Biochemist: The binder covers a surface of exposed aromatic and aliphatic side chains, bordered by acidic ones, on a nucleotidyltransferase domain-containing protein from Mucilaginibacter.

The target's sequence is: MDAIVADNLEEIKLLMQKHGVVKASLFGSAAKDTMTAESDVDFLVNFDSGLSIAEYGDNYFELIYALENLLQREVEIIAEKTLSNPYLIESINNSKVSLL

The starting minibinder, 67 residues long, is: MSRFERLKLRFESLMEIAERLVEYLRKKRENGESGSASAEDASVRRIARRLHPRMRRQVRELAEALQ

Folding the sequences together gives this model.
């Protein structure tokens, strides 16, 4: 796990919980310790299923903005429920790092 | 997982939000509430404004990855 995430882990977890995230993992280059200066930080998340469309959409973007401000680089949020390709799911599961 | 596959996953997460917005607007028209202002309408417009530039970025990056 890249130091940018490890050094901010408690703040990341608090931001995720504040925005209705019930499960989160780090994946991609940050999870594999292969980040460059231009790499995005990719999180796989599950939001509380009870969120309205307004809550879900606002929380999705506000979480991205808060994490980008904290980490000083681009962040992407992938909703786990949108994954459908079993080979990609297995690949992510093999490299992901659980955060929450 | 390739850069191409990561960009596709990001796009699919954004598409889920877009589908929910479209469904909200469709139900609002079916209920005859078209044009009424509500607190939820303000949130939906904000979400759409945030969604548009991020989807444009992902589509551009996806197109570049295909070259």
């Amino acid at each position: 796990m890249d130091a940018i995430v490890a050094d901010n882990l408690e703040e990341i977890k608090l931001l995720m919980q504040k925005h209705g995230v019930v499960k989160a993992s780090l994946f991609g280059s940050a999870a594999k310790d292969t980040m460059t200066a231009e790499s995005d930080v990719d999180f796989l998340v599950n939001f509380d299923s009870g969120l309205s469309i307004a809550e879900y959409g606002d929380n999705y973007f506000e979480l991205i903005y808060a994490l980008e401000n904290l980490l000083q680089r681009e962040v992407e949020i992938i909703a786990e429920k949108t994954l459908s390709n079993p080979y990609l799911i297995e690949s992510i599961n093999n490299s992901k790092v659980s955060l929450l | 997982m390739s850069r191409f596959e990561r960009l596709k996953l990001r796009f699919e997460s954004l598409m889920e939000i877009a589908e929910r917005l479209v469904e909200y607007l469709r139900k609002k028209r079916e209920n005859g509430e078209s044009g009424s202002a509500s607190a939820e309408d303000a949130s939906v417009r904000r979400i759409a404004r945030r969604l548009h530039p991020r989807m444009r970025r992902q589509v551009r990056e996806l197109a570049e990855a295909l070259q």

How do they fit together?

Structural biologist: The binder's first helix lies across target Y56, Y60 and I78, while its second covers target F61 and reaches the acids D58, E62, E68 and E76. All structures and outcomes here are computed, with no experiment to confirm them. Each trial modifies the best design so far, called the reference, and is compared with it.

Biochemist: Does R10D reduce the binder's affinity for the target?

Structural biologist: Yes, predicted affinity falls sharply. Binder R10, in the first helix, forms salt bridges with target D40 and D42 and lies against E76 and I78. The variant cannot be placed reliably on the target. Aspartate probably brings repulsion to this acidic patch and is too short to replace arginine's packing.

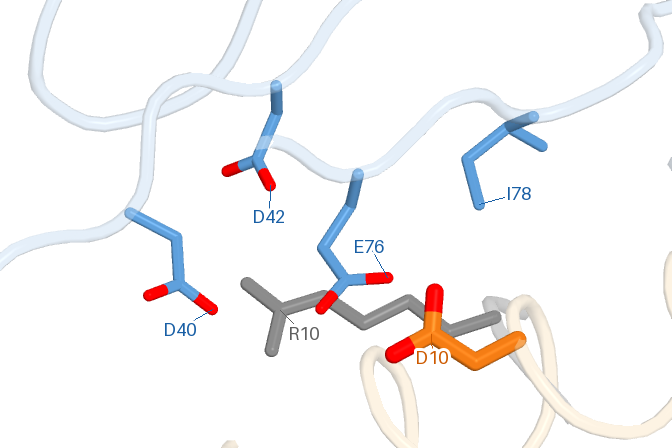
R10D is shown with the old side chain in gray, the new one in orange, and target D40, D42, E76 and I78 in blue. In every panel, a dashed line is a polar contact in that particular model; the text counts only contacts that most of the models share.

Biochemist: Which direction does binding move with M1I/R50E?

Structural biologist: Steeply downward, in the prediction. Binder M1, in the terminal loop, touches target F27, L88 and I92. Binder R50, in the second helix, pairs with target D58 and E62 and rests on F61 and Y65. No dependable complex emerges for the variant. Reversing a charge beside those acids is a plausible cause, but neither substitution is tested alone.

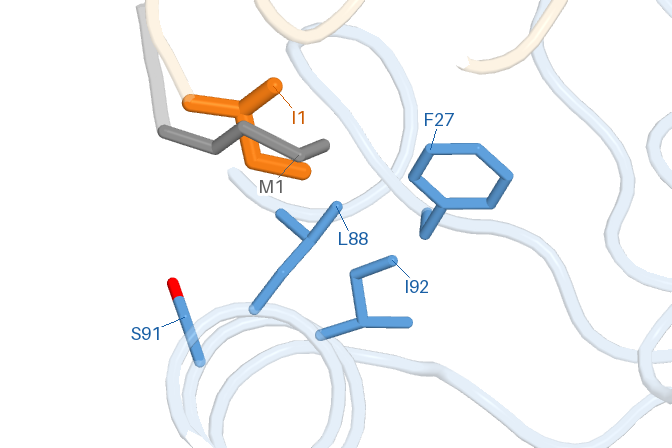
M1I is shown with target F27, L88, S91 and I92.

Biochemist: Is the E5D variant a weaker or stronger partner for the target?

Structural biologist: Stronger, as modelled, so E5D is carried forward in the reference. Binder position 5, early in the first helix, touches target L88 with either side chain. Aspartate keeps the charge and is one methylene shorter, but the contacts do not explain the gain.

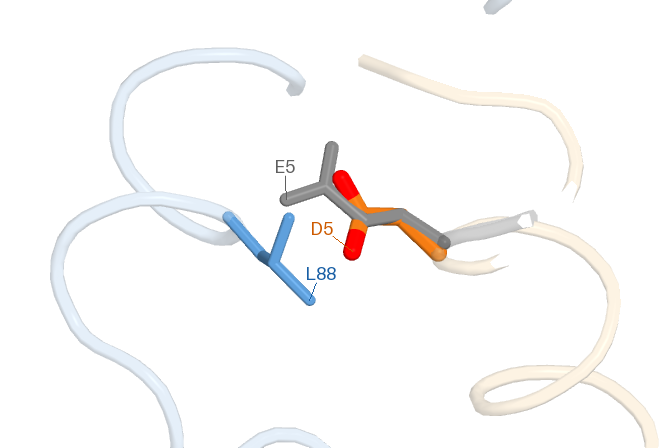
E5D is shown beside target L88.

Biochemist: How would you rate Q58F as a modification?

Structural biologist: Most likely very harmful to predicted binding. Binder Q58, in the second helix, hydrogen-bonds to target E76, whereas phenylalanine cannot donate that bond and finds no lasting contact. Elsewhere, binder R10 trades its salt bridge with target D42 for one with E76, binder R6 picks up D42, and binder M1 leaves target I92. The lost bond and this rearrangement may both contribute.

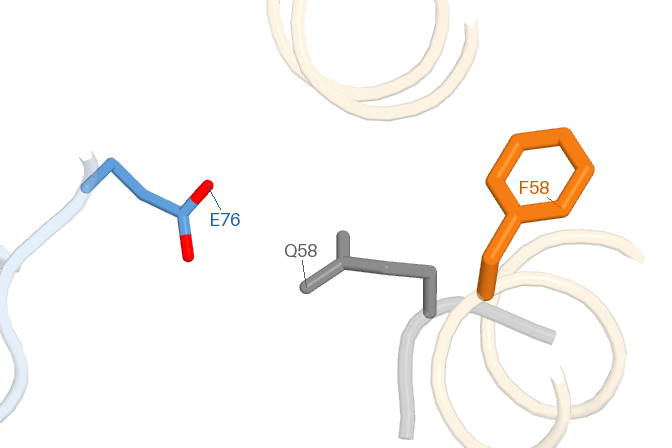
Q58F is shown beside target E76.

Biochemist: What is your verdict on L51A: a help, a hindrance, or neither?

Structural biologist: A major hindrance, by the prediction. Binder L51, in the second helix, sits against the ring of target F61. Alanine still touches the ring, but its lone methyl presumably buries much less of it.

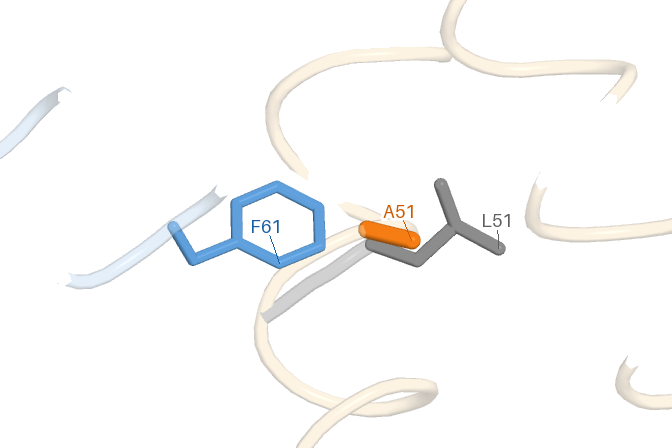
L51A is shown beside target F61.

Biochemist: Does E40D reduce affinity?

Structural biologist: No, computed affinity seems about steady, and the reference keeps E40. This residue of the binder's second helix only grazes target A54. Aspartate settles against that alanine more closely, apparently to little effect.

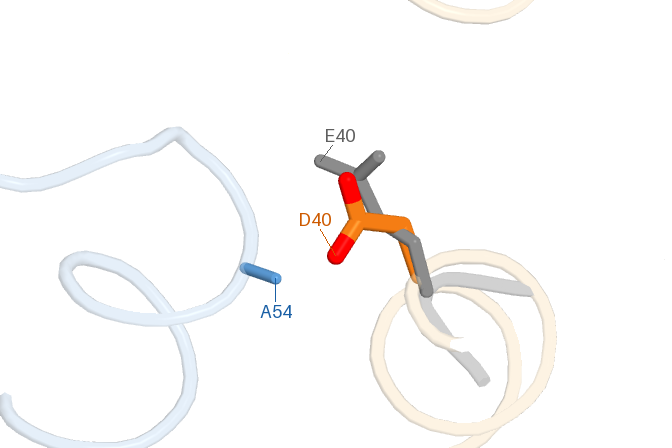
E40D is shown beside target A54.

Biochemist: Which way does binding move with E16D/L51A?

Structural biologist: Far downward, as predicted. Binder E16, in the first helix, hydrogen-bonds to target Y56, pairs with K81, and lies against both as well as T82. Aspartate keeps the polar interactions but retains packing only with T82. Binder A51 again touches target F61. Since L51A alone is already very damaging, E16D's share is unclear.

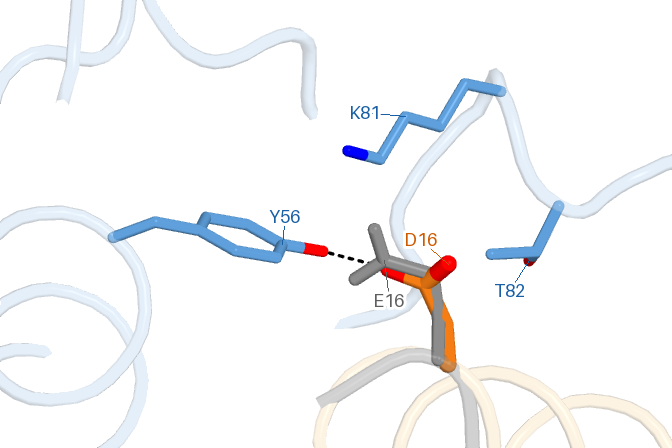
E16D is shown with target Y56, K81 and T82.

Biochemist: Does L51N make a weaker or stronger partner?

Structural biologist: Weaker, it appears from the model. Like leucine, asparagine touches target F61, and it adds a hydrogen bond to target Y65. Binder V44 and M55 also gain contacts, but binder R50 loses its salt bridge to target D58 and its packing against F61 and Y65. The new bond seems poor compensation for losing a hydrophobic side chain and unsettling its neighbour.

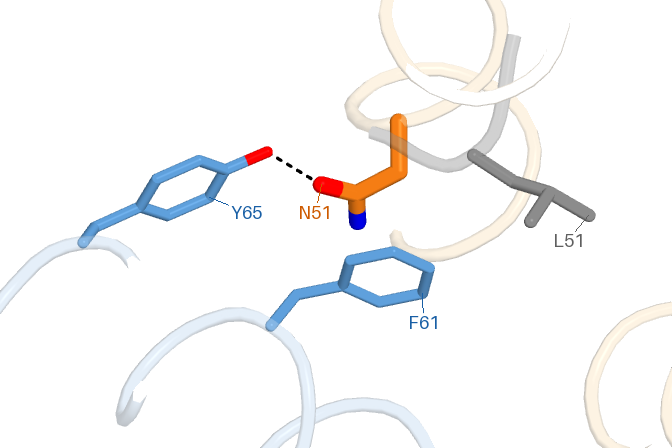
L51N is shown with target F61 and Y65.

Biochemist: How do you rate S13V?

Structural biologist: Very harmful, the prediction suggests. Binder S13, in the first helix, hydrogen-bonds to the backbone of target A79 and to T82. Valine has no hydroxyl and instead presses against target Y60, I78 and T82. Meanwhile binder R10 loses contacts with target D40, D42 and I78 and pairs with E76. The branched side chain may be too bulky for so close an approach.

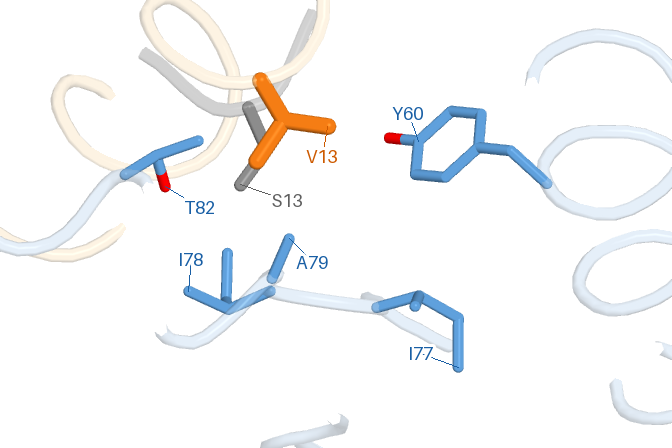
S13V is shown with target Y60, I77, I78, A79 and T82.

Biochemist: Is S13D/E16D a help, a hindrance, or neither?

Structural biologist: A severe hindrance to predicted binding. In the reference, binder S13 and E16 engage target A79, T82, Y56 and K81, but the variant's placement is too uncertain to describe new contacts. Burying a charge at binder position 13 could be costly, though this trial cannot separate the substitutions.

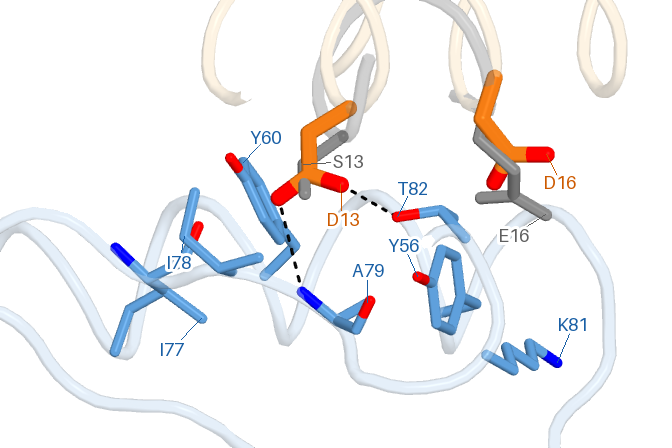
S13D/E16D is shown with target Y56, Y60, I77, I78, A79, K81 and T82.

Biochemist: Does S43E lower affinity for the target?

Structural biologist: Yes, modelled affinity drops a long way. Binder S43, in the second helix, just brushes target A54 and D58. Glutamate rests on A54 but brings its negative charge close to D58, and binder I47 loses contact with that same aspartate. Repulsion is the likely explanation.

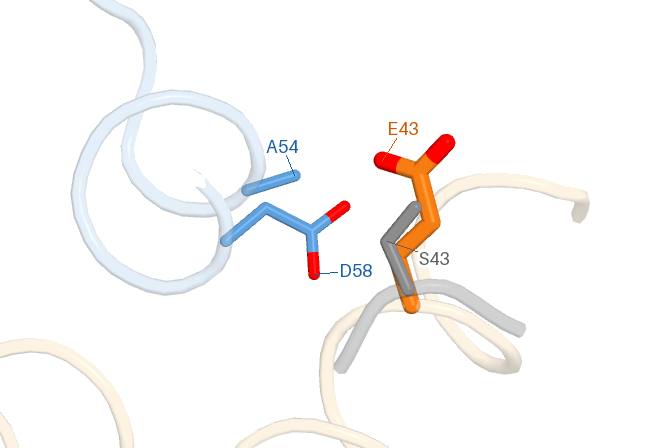
S43E is shown with target A54 and D58.

Biochemist: In which direction does R10Y/E16Y take binding?

Structural biologist: Upward, in the prediction, and both substitutions join E5D in the reference. Binder Y10 gives up arginine's salt bridges to target D40 and D42, but hydrogen-bonds to D42 and still lies against E76 and I78. Binder Y16 keeps the packing against target Y56, K81 and T82 without glutamate's hydrogen bond or salt bridge. Binder S13 also loses its hydrogen bonds, and binder R20 leaves target Y56. Broad aromatic surfaces may outweigh these losses, but neither tyrosine can be credited separately.

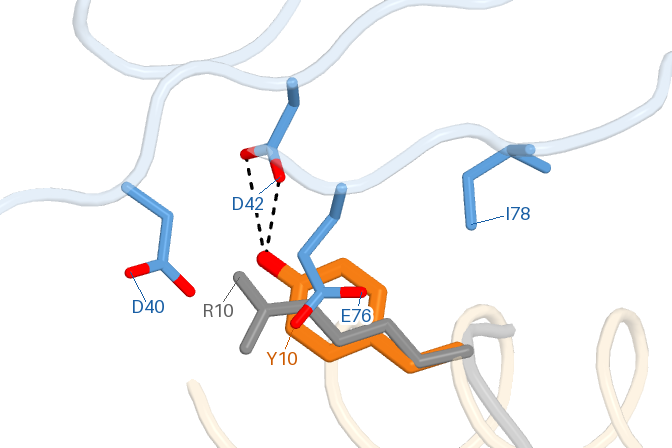
R10Y is shown with target D40, D42, E76 and I78.

Biochemist: Is the L9V/L21E variant a weaker or stronger partner?

Structural biologist: Much weaker, as computed. Along the first helix, binder L9 contacts target I78 and L88, and binder L21 contacts target I53. The variant has no convincing bound arrangement. Valine has less reach, and glutamate is a poor match for isoleucine, so either substitution could loosen the helix's hydrophobic hold.

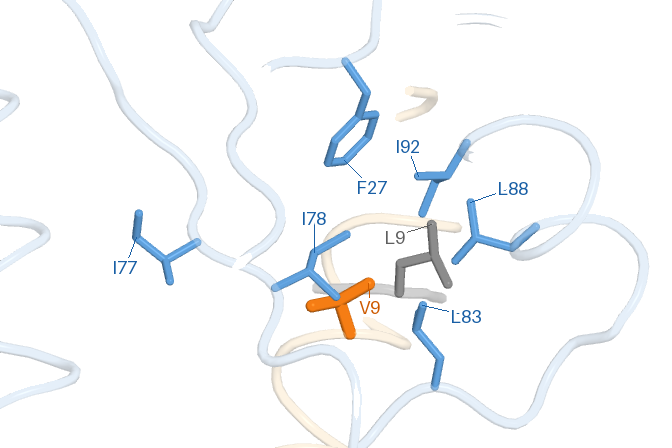
L9V is shown with target F27, I77, I78, L83, L88 and I92.

Biochemist: How would you rate L51A on the present reference?

Structural biologist: Very harmful again, going by the prediction. Alanine stays in touch with target F61, binder I47 now reaches that ring too, and binder Y16 gains a hydrogen bond to target K81. These additions apparently cannot replace leucine's bulk.

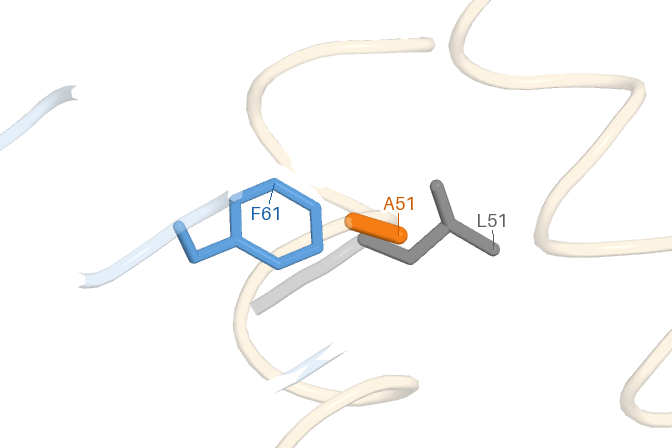
L51A is shown next to target F61.

Biochemist: What is your verdict on R6Q/I47S?

Structural biologist: A large hindrance to modelled binding. Binder R6, in the first helix, only skims target D42, while binder I47, in the second, lies over target A54, G57 and D58. The variant yields no trustworthy complex. Serine may leave the shallow surface at that glycine uncovered, and glutamine removes a positive charge near an acid, but their effects cannot be told apart.

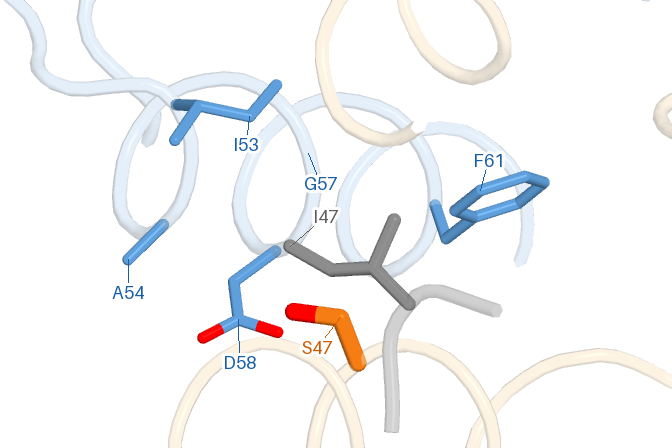
I47S is shown with target I53, A54, G57, D58 and F61, with the variant laid onto the reference's pose.

Biochemist: Does Y10N/R20V reduce affinity?

Structural biologist: Yes, expected affinity decreases greatly. Binder N10 touches only target E76, losing tyrosine's hydrogen bond to D42 and its packing against D42 and I78. Farther along the first helix, binder V20 still meets target I53, but binder L21 and Y24 no longer do. New contacts, including a salt bridge from binder R6 to target D42, seem not to compensate. Either shortened side chain could be responsible.

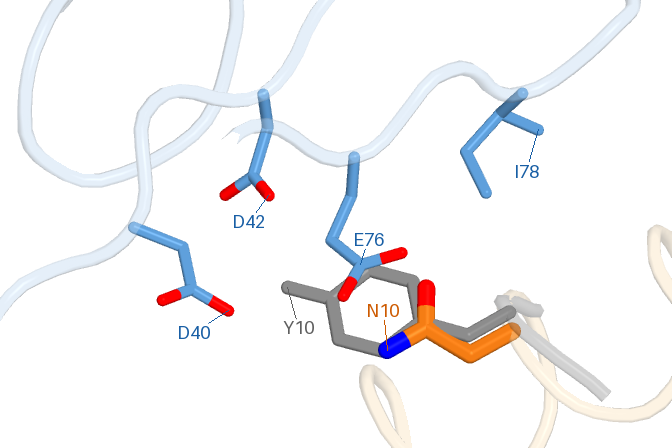
Y10N is shown with target D40, D42, E76 and I78.

Biochemist: Which design is best overall?

Structural biologist: The one carrying E5D/R10Y/E16Y. It is predicted to bind far better than the starting design, and its interface is modelled with confidence.

Its sequence is: MSRFDRLKLYFESLMYIAERLVEYLRKKRENGESGSASAEDASVRRIARRLHPRMRRQVRELAEALQ

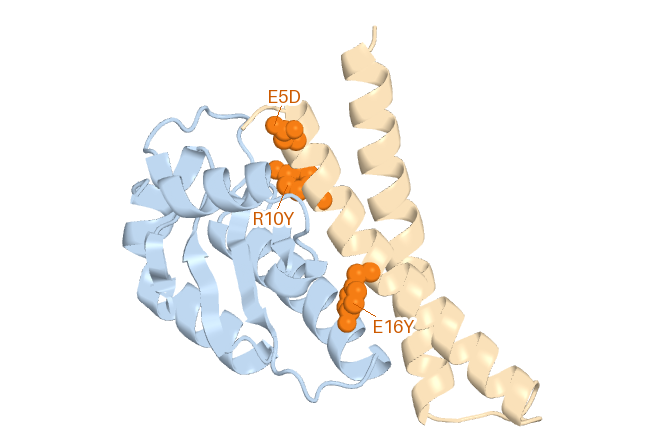
The final complex is shown with the target in pale blue, the binder in pale orange, and the E5D/R10Y/E16Y side chains as orange spheres.

Biochemist: What does this target want from a binder?

Structural biologist: The predictions favor a hydrophobic centre with polar partners for the surrounding acids. On the first helix, binder L9, L14, I17 and L21 cover target I78, L88, Y60, F61, Y56 and I53, although L14 and I17 are never varied. Tyrosines at binder positions 10 and 16 are favored as a pair, aspartate is preferred to glutamate at 5, and small serine to valine at 13.

On the second helix, the clearest preference is for a sizeable hydrophobic side chain, leucine, at binder position 51 against target F61, with binder I47 covering target G57 nearby. Binder R46, R50, R54 and R57 supply positive charge along target D58, E62, E68, E74 and E76, and binder Q58 offers E76 a hydrogen bond.

The predictions argue against new negative charges facing the target's acids, as at binder positions 10 and 43 and possibly 50. They also disfavor a small or polar residue at binder position 51 and phenylalanine at 58. An added hydrogen bond does not appear to make up for weaker packing against target F61.